Reading substitutions in a two-helix minibinder against the rRNA methyltransferase RsmE

The target is ribosomal RNA small subunit methyltransferase E (RsmE) from Gammaproteobacteria, an enzyme that methylates ribosomal RNA, and the sequence used may be only one domain of it: MLRPRFFTAQALSEGASIVLEKEPSRHIAKALRMRVEDTLCLFNGNGVEARGLITAIDKDRVSVSLHDLSEPPRESPLDTVLIIALSRGDRMDTVVQKATELGVSEIWPMISERTGVRLDGERLSKKQEHWGRVAISACEQCGRNRLPLIAAPVSYAETLSRAAQQDASLRLVLHPLGNAEPLPEQCRSLIMLVGPEGGLSDQEVAGACDAGFTAFQLGPRILRTETAPLAGLAVAQARWGDLST
The binder is a 93-residue minibinder, and this is the sequence everything started from: DDEEELRELKLRVLSFLFNPQNDFKNFIESFFLDLEWDFDDSDGEILKKLDKIKDIVLDAIDEFFENLADEVDNFFNALQRRQRRRRRRRRRR

The predicted pose of the binder on its target:
């Protein structure tokens, strides 16, 4: 049986003892009904994991002693940045969760002109924190020890400026009128832009191309905004990453 | 060891409930964050009340799944006691 996995922001050191955060402590004690001398896996989001031996359970405070620190190579050799338009509801949660499982390195939410003026810095920060928790949960389930970066949401124009300045082997914008011609044989880093529901305008696509993006058609059918990024990541990981074909 | 096998089975059952618990909590949080999207800064008191209701709902979800864990725990503890009694009777014959 696989050990339950939990994220902790605390440093992991061989032989150290830590008290887990309230949320994982409650889950261990109240939901999983684990006990002293049970073992679990801890990871700190920077690639390191450790075995944890439960030494005390005291309400919402679970103490563990750490051993068998390691850094298993579970990260894809392909660096991937997913730029995705901010959207309502659990569509964004699905993208964050599944993109994490597919090995995405960074997710850059962007604010399109259609998102509106109702979002302020505090509400954007709450969204970013929520997606961070979704990514943590995805890592706990899928076995990744390195958290993907969830960037603060910024405007489309600022996103394009950032993407143009970041070193990347390839910059793709997924667009129904893009070229389905062959992708390069080699790619070590990809920036992939997926537009909002309803798509990017011709001017927005032209702006992406001016910033170094190539318009690319991902198959012959129109994909929803939660499907397109996952399909694109799967294709990229199969071609240049760690999904073998 | 039968006792260790039952303990592992119990953990497997409880771990199975973990994913829908987390997914449902994420869904509820997203709903409330989207609902806050429709208000502006002048609605600060309403936003505080929405956050409070959100926290109450999230805690109620945790309590529901913890109550299910109680029932699973009680079932497996009772099964282990029954197995121990049956083994003791066999040994005394």
């Amino acid at each position: 049986m696989l050990r339950p996995r939990f994220f902790t922001a605390q440093a992991l050191s061989e032989g150290a003892s830590i008290v887990l955060e309230k949320e994982p402590s409650r889950h261990i004690a109240k939901a999983l009904r684990m006990r002293v001398e049970d073992t679990l896996c801890l990871f700190n989001g920077n690639g390191v994991e450790a075995r944890g031996l439960i030494t005390a359970i005291d309400k919402d405070r679970v103490s563990v002693s750490l051993h068998d620190l390691s850094e298993p190579p579970r990260e894809s050799p392909l660096d991937t940045v997913l730029i995705i338009a901010l959207s309502r509801g659990d569509r964004m949660d699905t993208v964050v969760q599944k993109a994490t499982e597919l090995g995405v390195s960074e997710i850059w939410p962007m604010i399109s002109e259609r998102t509106g003026v109702r979002l302020d810095g505090e509400r954007l920060s709450k969204k970013q924190e929520h997606w961070g928790r979704v990514a943590i949960s995805a890592c706990e389930q899928c076995g990744r020890n390195r958290l993907p970066l969830i960037a603060a949401p910024v405007s489309y124009a600022e996103t394009l400026s950032r993407a143009a300045q970041q070193d990347a082997s390839l910059r793709l914008v997924l667009h129904p009128l893009g070229n389905a011609e062959p992708l390069p044989e080699q790619c070590r880093s990809l920036i992939m832009l997926v537009g909002p529901e309803g798509g990017l305008s011709d001017q927005e696509v032209a702006g992406a191309c001016d910033a170094g993006f190539t318009a690319f058609q991902l198959g012959p059918r129109i994909l929803r905004t939660e499907t397109a990024p996952l399909a694109g990541l799967a294709v990229a990981q199969a071609r240049w990453g760690d999904l073998s074909t | 060891d039968d006792e260790e096998e039952l303990r592992e089975l119990k953990l497997r059952v409880l771990s199975f409930l973990f994913n829908p618990q987390n997914d449902f909590k994420n869904f509820i949080e997203s709903f409330f964050l989207d609902l806050e999207w429709d208000f502006d800064d002048s609605d600060g008191e309403i936003l505080k009340k929405l956050d409070k209701i959100k926290d109450i709902v999230l805690d109620a979800i945790d309590e529901f799944f913890e109550n299910l864990a109680d029932e699973v725990d009680n079932f497996f503890n009772a099964l282990q006691r029954r197995q121990r009694r049956r083994r003791r009777r066999r040994r005394r014959r």

The site on the target is strongly basic. R26, H27, K30, R33 and R35 lie on one side, and R88, R123, K126, K127, H130 and R133 on the other. Between and around them are greasy spots (M1, L2, A31, L32, V134) and a few acids (D38, D90, D93, D120). The binder laid two helices here. Helix 1 ran across most of the site, with L11, L14, F18 and L33 on greasy or mixed surface and E29, D34, E36 and D38 facing basic residues. Helix 2 added D59, D62, E66 and D70 near R26 and R33. All the structures are models, and the binding effects, plausible as they may be, are computed and not measured. Each variant below was built on the best design up to that point, which I call the parent.

The first variant changed R to K at position 7 and F to K at position 27, both on helix 1. In the parent, R7 lay along the target's R35 despite the matching charge, and F27 sat against D90. The variant came out level with the parent in the prediction, so the parent stayed. K7 now paired with D38 and K27 with D90. The new charge pairs probably did no more than make up for the contacts they replaced.

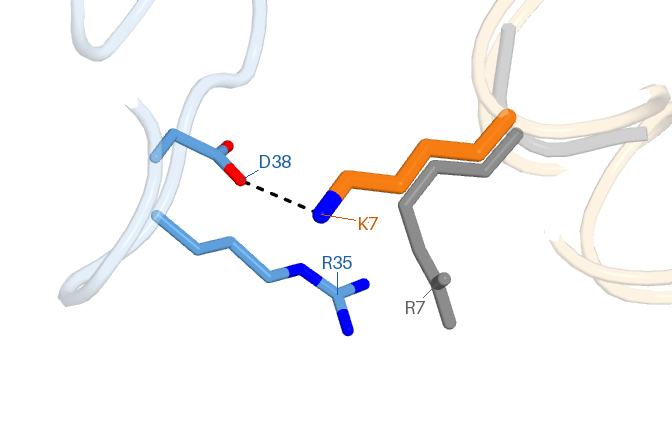
Close-up of R7K near target residues R35 and D38, with the old side chain in gray, the new one in orange and the target in blue. In every panel, a dashed line is a polar contact in that particular model; some don't hold up in repeat predictions, and the text doesn't count them.

The next variant combined D to S at position 23, F to V at position 27 and D to W at position 40, in the loop after helix 1. D23 had only grazed Q97, F27 covered D90, and D40 sat loosely near R118 and R123. In the prediction this one came out behind, and the parent was kept. W40 did settle on R118, but S23 and V27 held nothing steady, and the backbone hydrogen bond from E36 to R123 was gone. The likely reason is that one new aromatic contact didn't cover those losses.

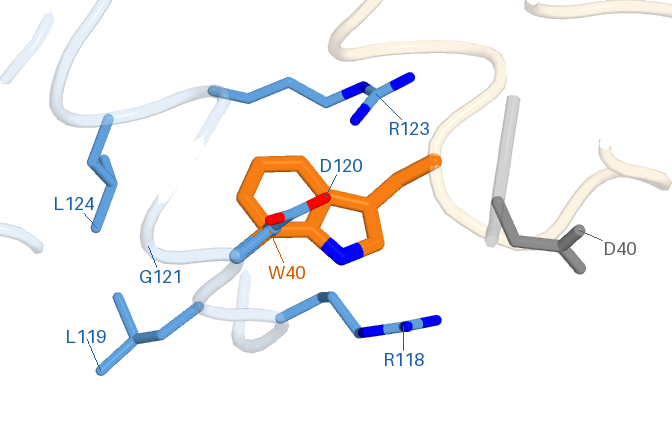
Close-up of D40W near target residues R118, L119, D120, G121, R123 and L124.

Then came F to N at position 27, D to S at position 34 and A to S at position 69 on helix 2. D34 had a salt bridge with K127, a hydrogen bond to the backbone of G89 and contact with R88, while A69 nestled against A31 and R33. The variant finished behind in the prediction and was dropped. S69 gained hydrogen bonds to R33 and to the backbone of K30 and A31, yet S34 kept only loose contact with G89 and K127. Losing a negative charge beside a lysine is a plausible cause, though N27 may share the blame.

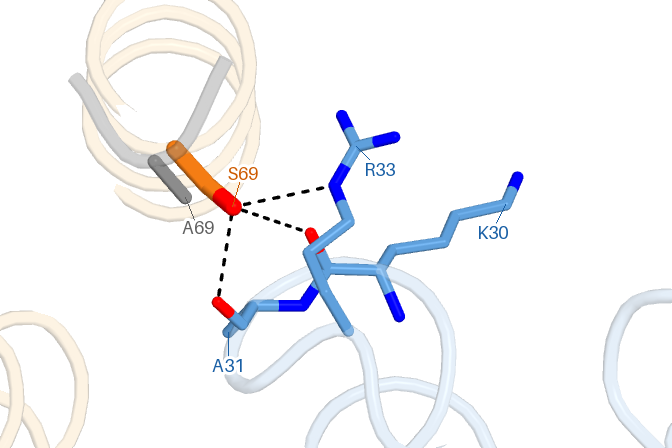
Close-up of A69S near target residues K30, A31 and R33.

Another variant took S to N at position 30, D to E at position 51 and E to D at position 66. S30 hydrogen-bonded to D93 and H130, D51 paired with K126, and E66 on helix 2 had a salt bridge with R26, contact with K30 and a backbone hydrogen bond to R33. The prediction put it far behind, so nothing was carried forward. N30 and E51 kept their partners, but D66 retained only the backbone bond. Aspartate is one carbon shorter than glutamate, which may have left R26 out of reach.

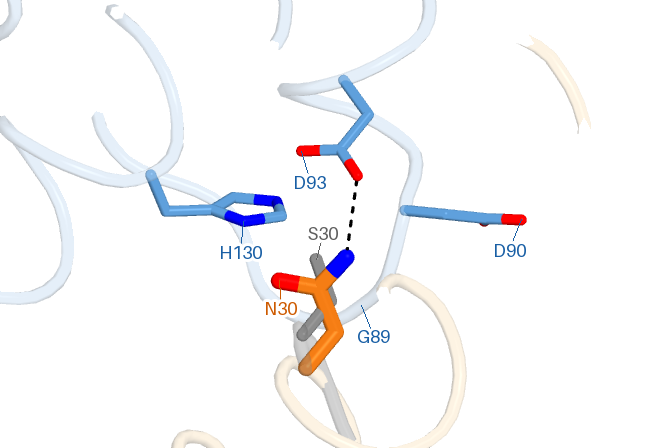
Close-up of S30N near target residues G89, D90, D93 and H130.

Next were L to F at position 14, F to W at position 39 and D to N at position 59. L14 lay on L32 and R33, F39 offered R123 a hydrogen bond from its backbone, and D59 had a salt bridge with R26. This variant came out behind in the prediction, leaving the parent in place. F14 and W39 held the same contacts as before, while N59 only brushed R26. Asparagine carries no charge, so the lost salt bridge is one likely factor, but the three changes can't be separated.

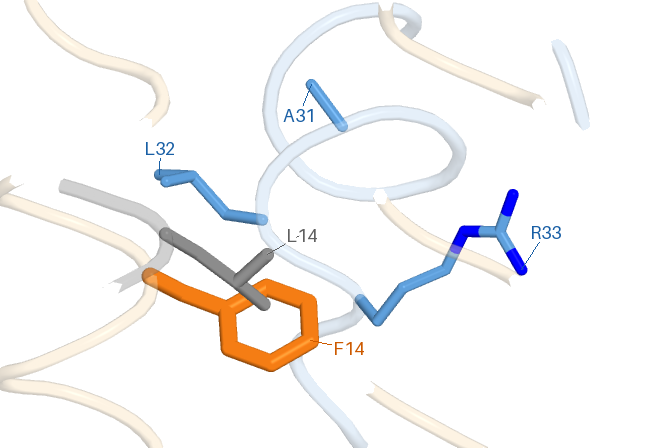
Close-up of L14F near target residues A31, L32 and R33.

Position 14 was changed again, this time L to E, together with F to G at position 27. The old residues were the same L14 on L32 and R33, and F27 on D90. The result was far behind the parent in the prediction, and the parent stood. E14 found no steady contact, and G27 was left with a loose one to D93. A charged side chain is a poor match for the greasy L32, which probably hurt, although glycine also removed a side chain and can loosen a helix.

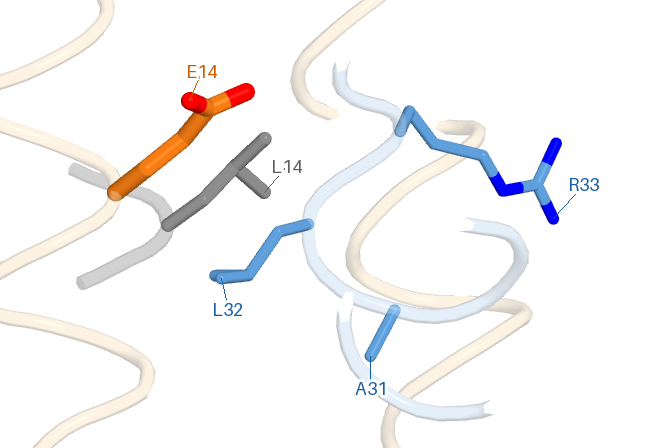
Close-up of L14E near target residues A31, L32 and R33.

The following variant paired K to R at position 25 with E to D at position 66. K25 had a salt bridge with the target's E23, and E66 had its contacts with R26, K30 and R33. It landed far behind in the prediction and was not kept. R25 lost its partner, and D66 again kept only the backbone hydrogen bond to R33. The shorter acid is once more a reasonable suspect, but the loss at position 25 muddies the reading.

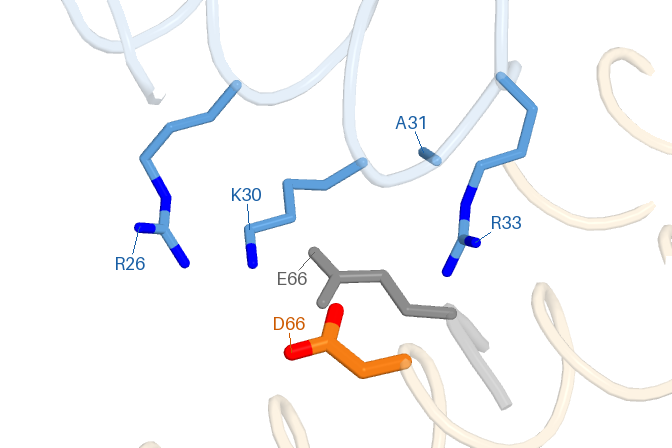
Close-up of E66D near target residues R26, K30, A31 and R33.

S to N at position 30 then returned, now with W to L at position 37, near the end of helix 1. S30 bonded to D93 and H130, and W37 spread over L86, S87, R88 and K127. The prediction could not separate this variant from the parent, which was retained. N30 kept both hydrogen bonds and also touched H130, while L37 rested on R88 and V117. The smaller leucine seems to have found enough greasy contact to stand in for the tryptophan.

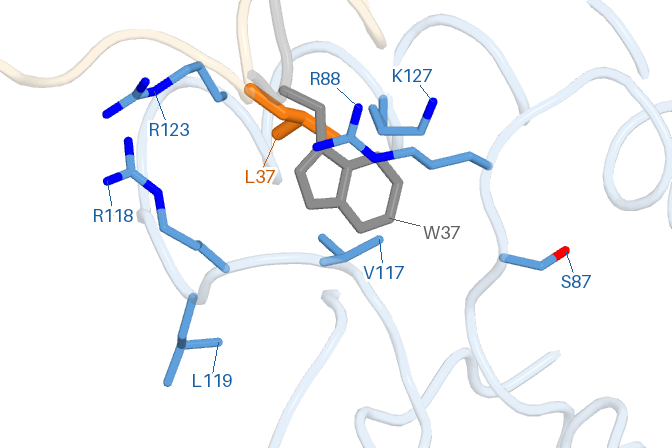
Close-up of W37L near target residues S87, R88, V117, R118, L119, R123 and K127.

In the next variant, S became K at position 30 and L became F at position 33. S30 was still bonded to D93 and H130, and L33 lay against K126, K127 and H130. This one fell far behind in the prediction, and the parent held. K30 moved onto G89 and lost both hydrogen bonds, F33 kept only K127, and E29 lost its links to H130 and R133. Adding a positive charge to an already basic area is a likely part of the trouble.

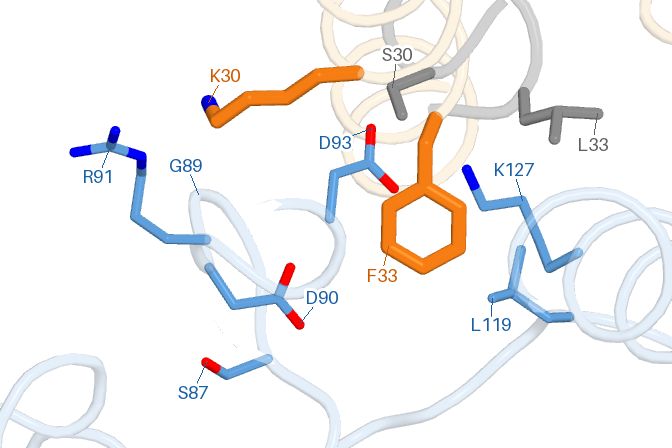
Close-up of S30K and L33F near target residues S87, G89, D90, R91, D93, L119 and K127.

Near the start of helix 1, another variant had L to F at position 11 and R to K at position 12, along with F to I at position 39 in the loop. L11 touched M1 and L32, R12 touched M1, and F39 made its backbone bond to R123. It tied with the parent in the prediction, so the parent did not change. F11 spread over M1, L2, P4, L32 and M34, K12 touched nothing steadily, and I39 kept the backbone bond. The wider aromatic contact may have been offset by the loss at position 12 and by D41 letting go of R123.

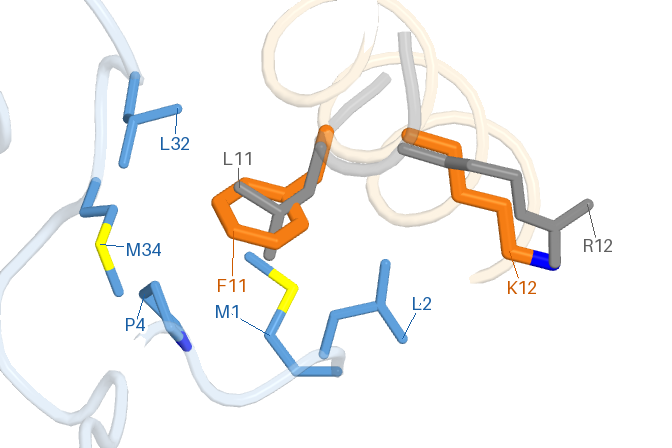
Close-up of L11F and R12K near target residues M1, L2, P4, L32 and M34.

After that came F to L at position 27 and E to K at position 29. F27 sat on D90, and E29 had a hydrogen bond to H130 and a salt bridge with R133. The variant came out behind in the prediction and was set aside. L27 still covered D90, but K29 only leaned on H130. Swapping an acid for a base next to R133 turns attraction into repulsion, which is the probable cause.

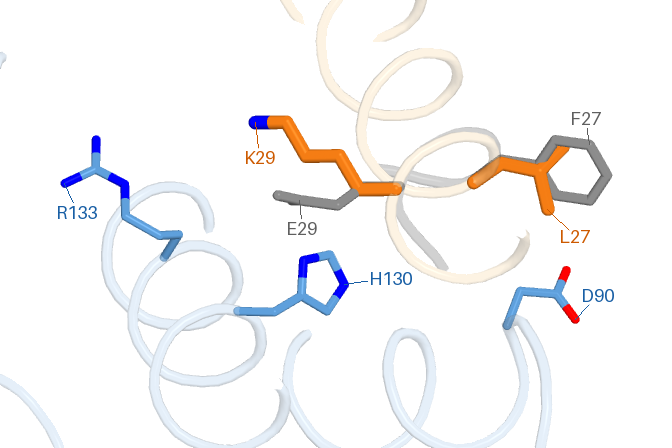
Close-up of E29K and F27L near target residues D90, H130 and R133.

Next, N became F at position 26 on helix 1 and D became E at position 41 in the loop. N26 had only loose contact with D93, H130 and V134. D41 had a salt bridge with R123 but also sat near the like-charged D120. This variant came out ahead in the prediction, and both substitutions passed into the new parent. F26 now covered H130, R133, V134 and S137, while E41 lost R123 and stayed close to D120. The gain plausibly comes from the large aromatic ring filling a thinly used spot, though the two changes were not tested apart.

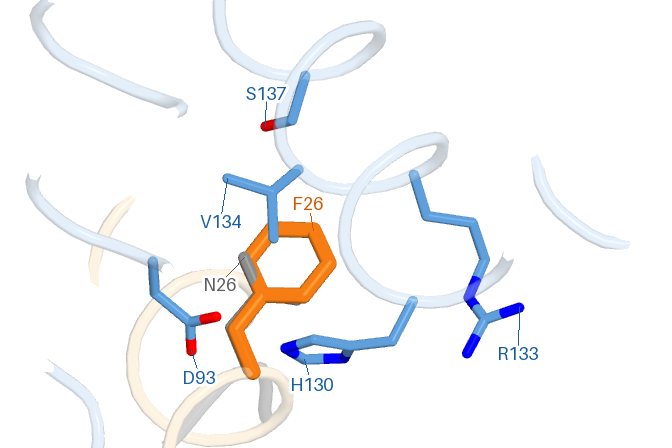
Close-up of N26F near target residues D93, H130, R133, V134 and S137.

On that parent, F went to L at position 18, W to L at position 37 and D to E at position 73 on helix 2. F18 lay on H27 and A31, W37 covered L86, R88, V117, L119 and K127, and D73 had a salt bridge with R33. The prediction again had the variant ahead, so all three substitutions joined the parent. L18 rested on H27 and L32, L37 on R88 and L119, and E73 kept its salt bridge while also lying along R33. The longer acid may hold R33 more fully, but the contacts don't show which of the three mattered.

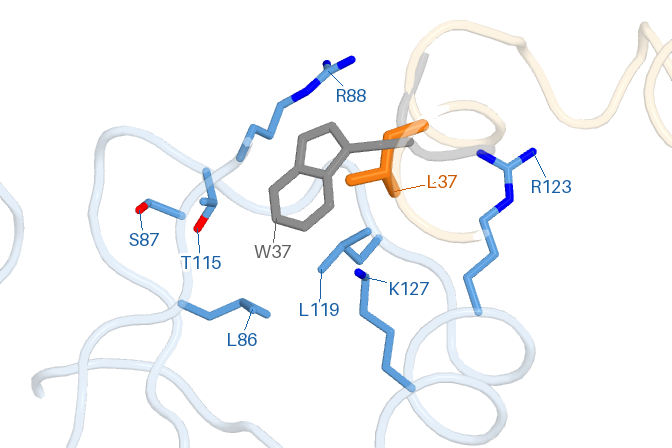
Close-up of W37L near target residues L86, S87, R88, T115, L119, R123 and K127.

The next pair was E to D at position 4 and E to R at position 8, at the start of helix 1. E4 touched nothing steadily, and E8 only grazed M1. The variant matched the parent in the prediction, and the parent was kept. D4 still had no contact, while R8 lay on M1 and L11 let go of L2. One contact gained for one lost at the edge of the site fits a result that didn't move.

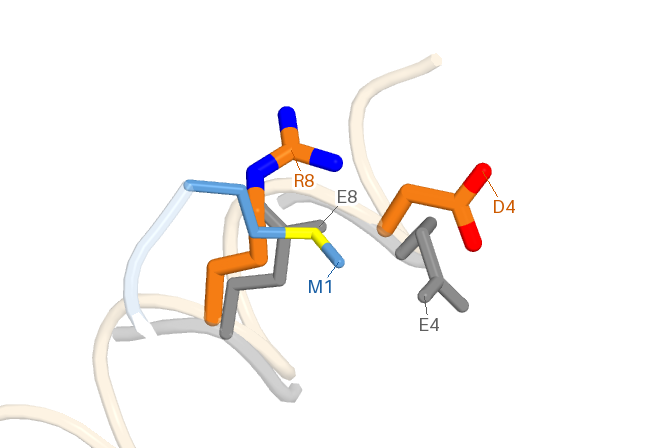
Close-up of E8R and E4D near target residue M1.

Then E29 became H, S30 became T and F39 became W. E29 was bound to H130 and R133, S30 was now only loosely near D93 and H130, and F39 had its backbone bond to R123. In the prediction this variant dropped far behind, and the parent remained. The model gave no reliable placement for it, so there are no new contacts to read. Histidine is mostly neutral at ordinary pH and a weak replacement for an acid beside R133, which may have contributed.

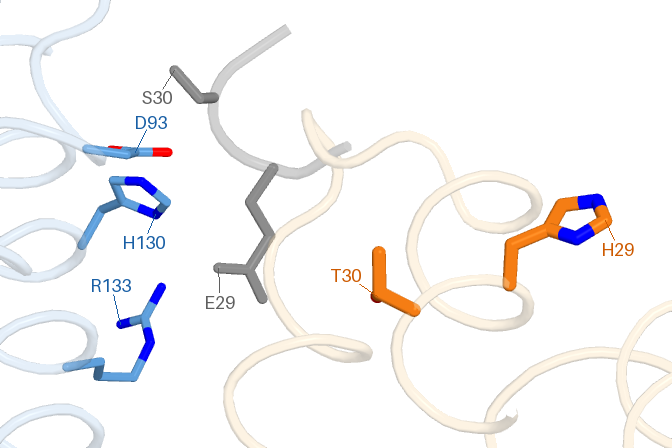
Close-up of E29H and S30T, with the variant laid onto the earlier design's pose, near target residues D93, H130 and R133.

R to K at position 7 came back with S to D at position 15. R7 now had a salt bridge with D38 while staying near R35, and S15 sat loosely by L2, P4 and L32. This variant ended behind in the prediction, and the parent was unchanged. K7 kept the D38 salt bridge and D15 lay on L2, but L37 lost R88. Placing a charge on greasy L2 looks unhelpful, yet the contacts alone don't settle the result.

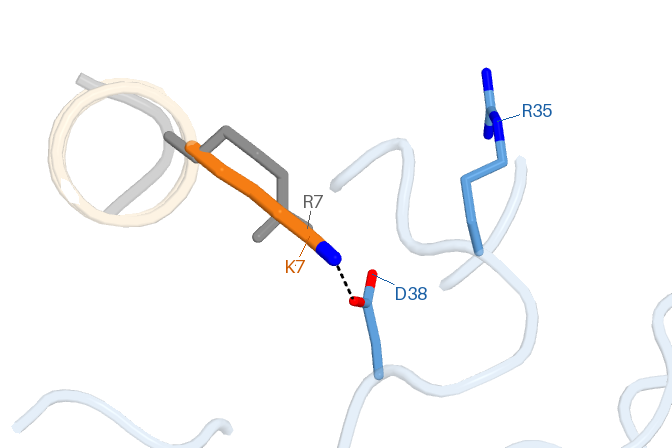
Close-up of R7K near target residues R35 and D38.

S to D at position 15 was then combined with R to Q at position 7 and N to H at position 19. R7 and S15 were as just described, and N19 had only brushed Q141. The variant came out even with the parent in the prediction and was not adopted. Q7 formed a hydrogen bond to R35, D15 again lay on L2, and H19 rested on Q141. Neutral glutamine removes the clash with R35 but also gives up the D38 salt bridge, a trade that could well come out even.

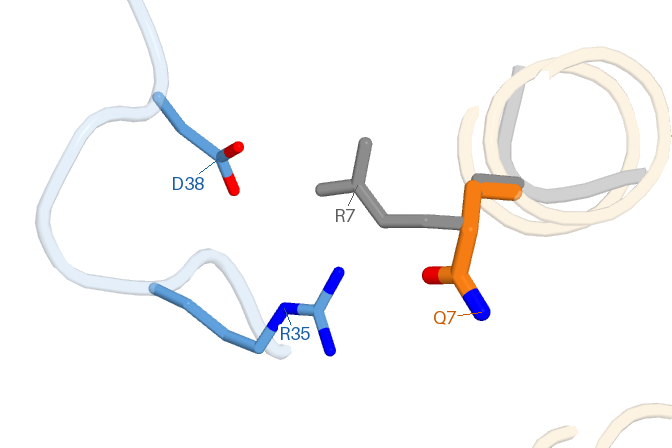
Close-up of R7Q near target residues R35 and D38.

The best design overall was therefore the parent carrying F18L, N26F, W37L, D41E and D73E, which came out far ahead of the starting design in the prediction, with a confidently modelled interface: DDEEELRELKLRVLSFLLNPQNDFKFFIESFFLDLELDFDESDGEILKKLDKIKDIVLDAIDEFFENLADEVENFFNALQRRQRRRRRRRRRR

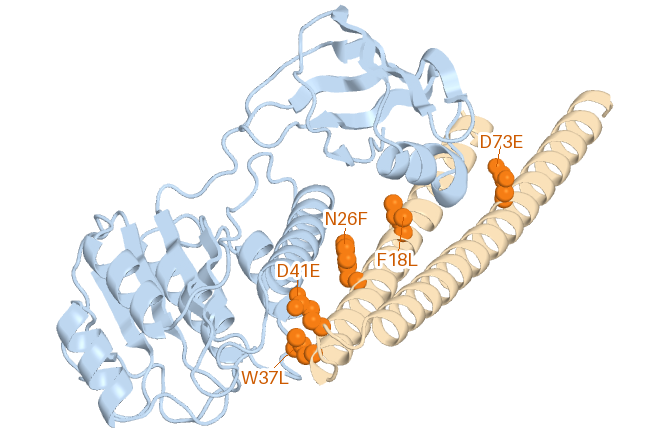
The whole final complex, with the target in pale blue, the binder in pale orange and the side chains that differ from the start as orange spheres.

What does this target want from a binder? Above all, the predictions favor acids facing its basic residues. Position 66 seems to need a full-length glutamate for R26 and K30, since both variants with aspartate fell far behind, though each had other changes. Position 29 should stay acidic for H130 and R133, as lysine and histidine both lost ground in mixed variants. D34 by K127, D70 by R33 and a glutamate at 73, also by R33, fit the same pattern.

The greasy spots favor side chains of the right size. Leucine suits position 14 against L32, where glutamate and phenylalanine both came out behind in company, and position 33 is best left as leucine. A large aromatic at 26 looks valuable over H130, R133, V134 and S137. Leucine at 37 appears to do the job of tryptophan.

Other places are more forgiving. Position 7 accepted lysine or glutamine in some combinations, 11 accepted phenylalanine, 27 accepted lysine, and 30 accepted asparagine. Position 39 works through its backbone, so isoleucine was tolerated there, while tryptophan appeared only in variants that came out behind.

The things to avoid are added positive charge near H130 and R133, a charged side chain against L32, and shortened or neutralized acids where an arginine or lysine is waiting. Most of these substitutions were tested in groups, so treat each lesson as a lead to test alone.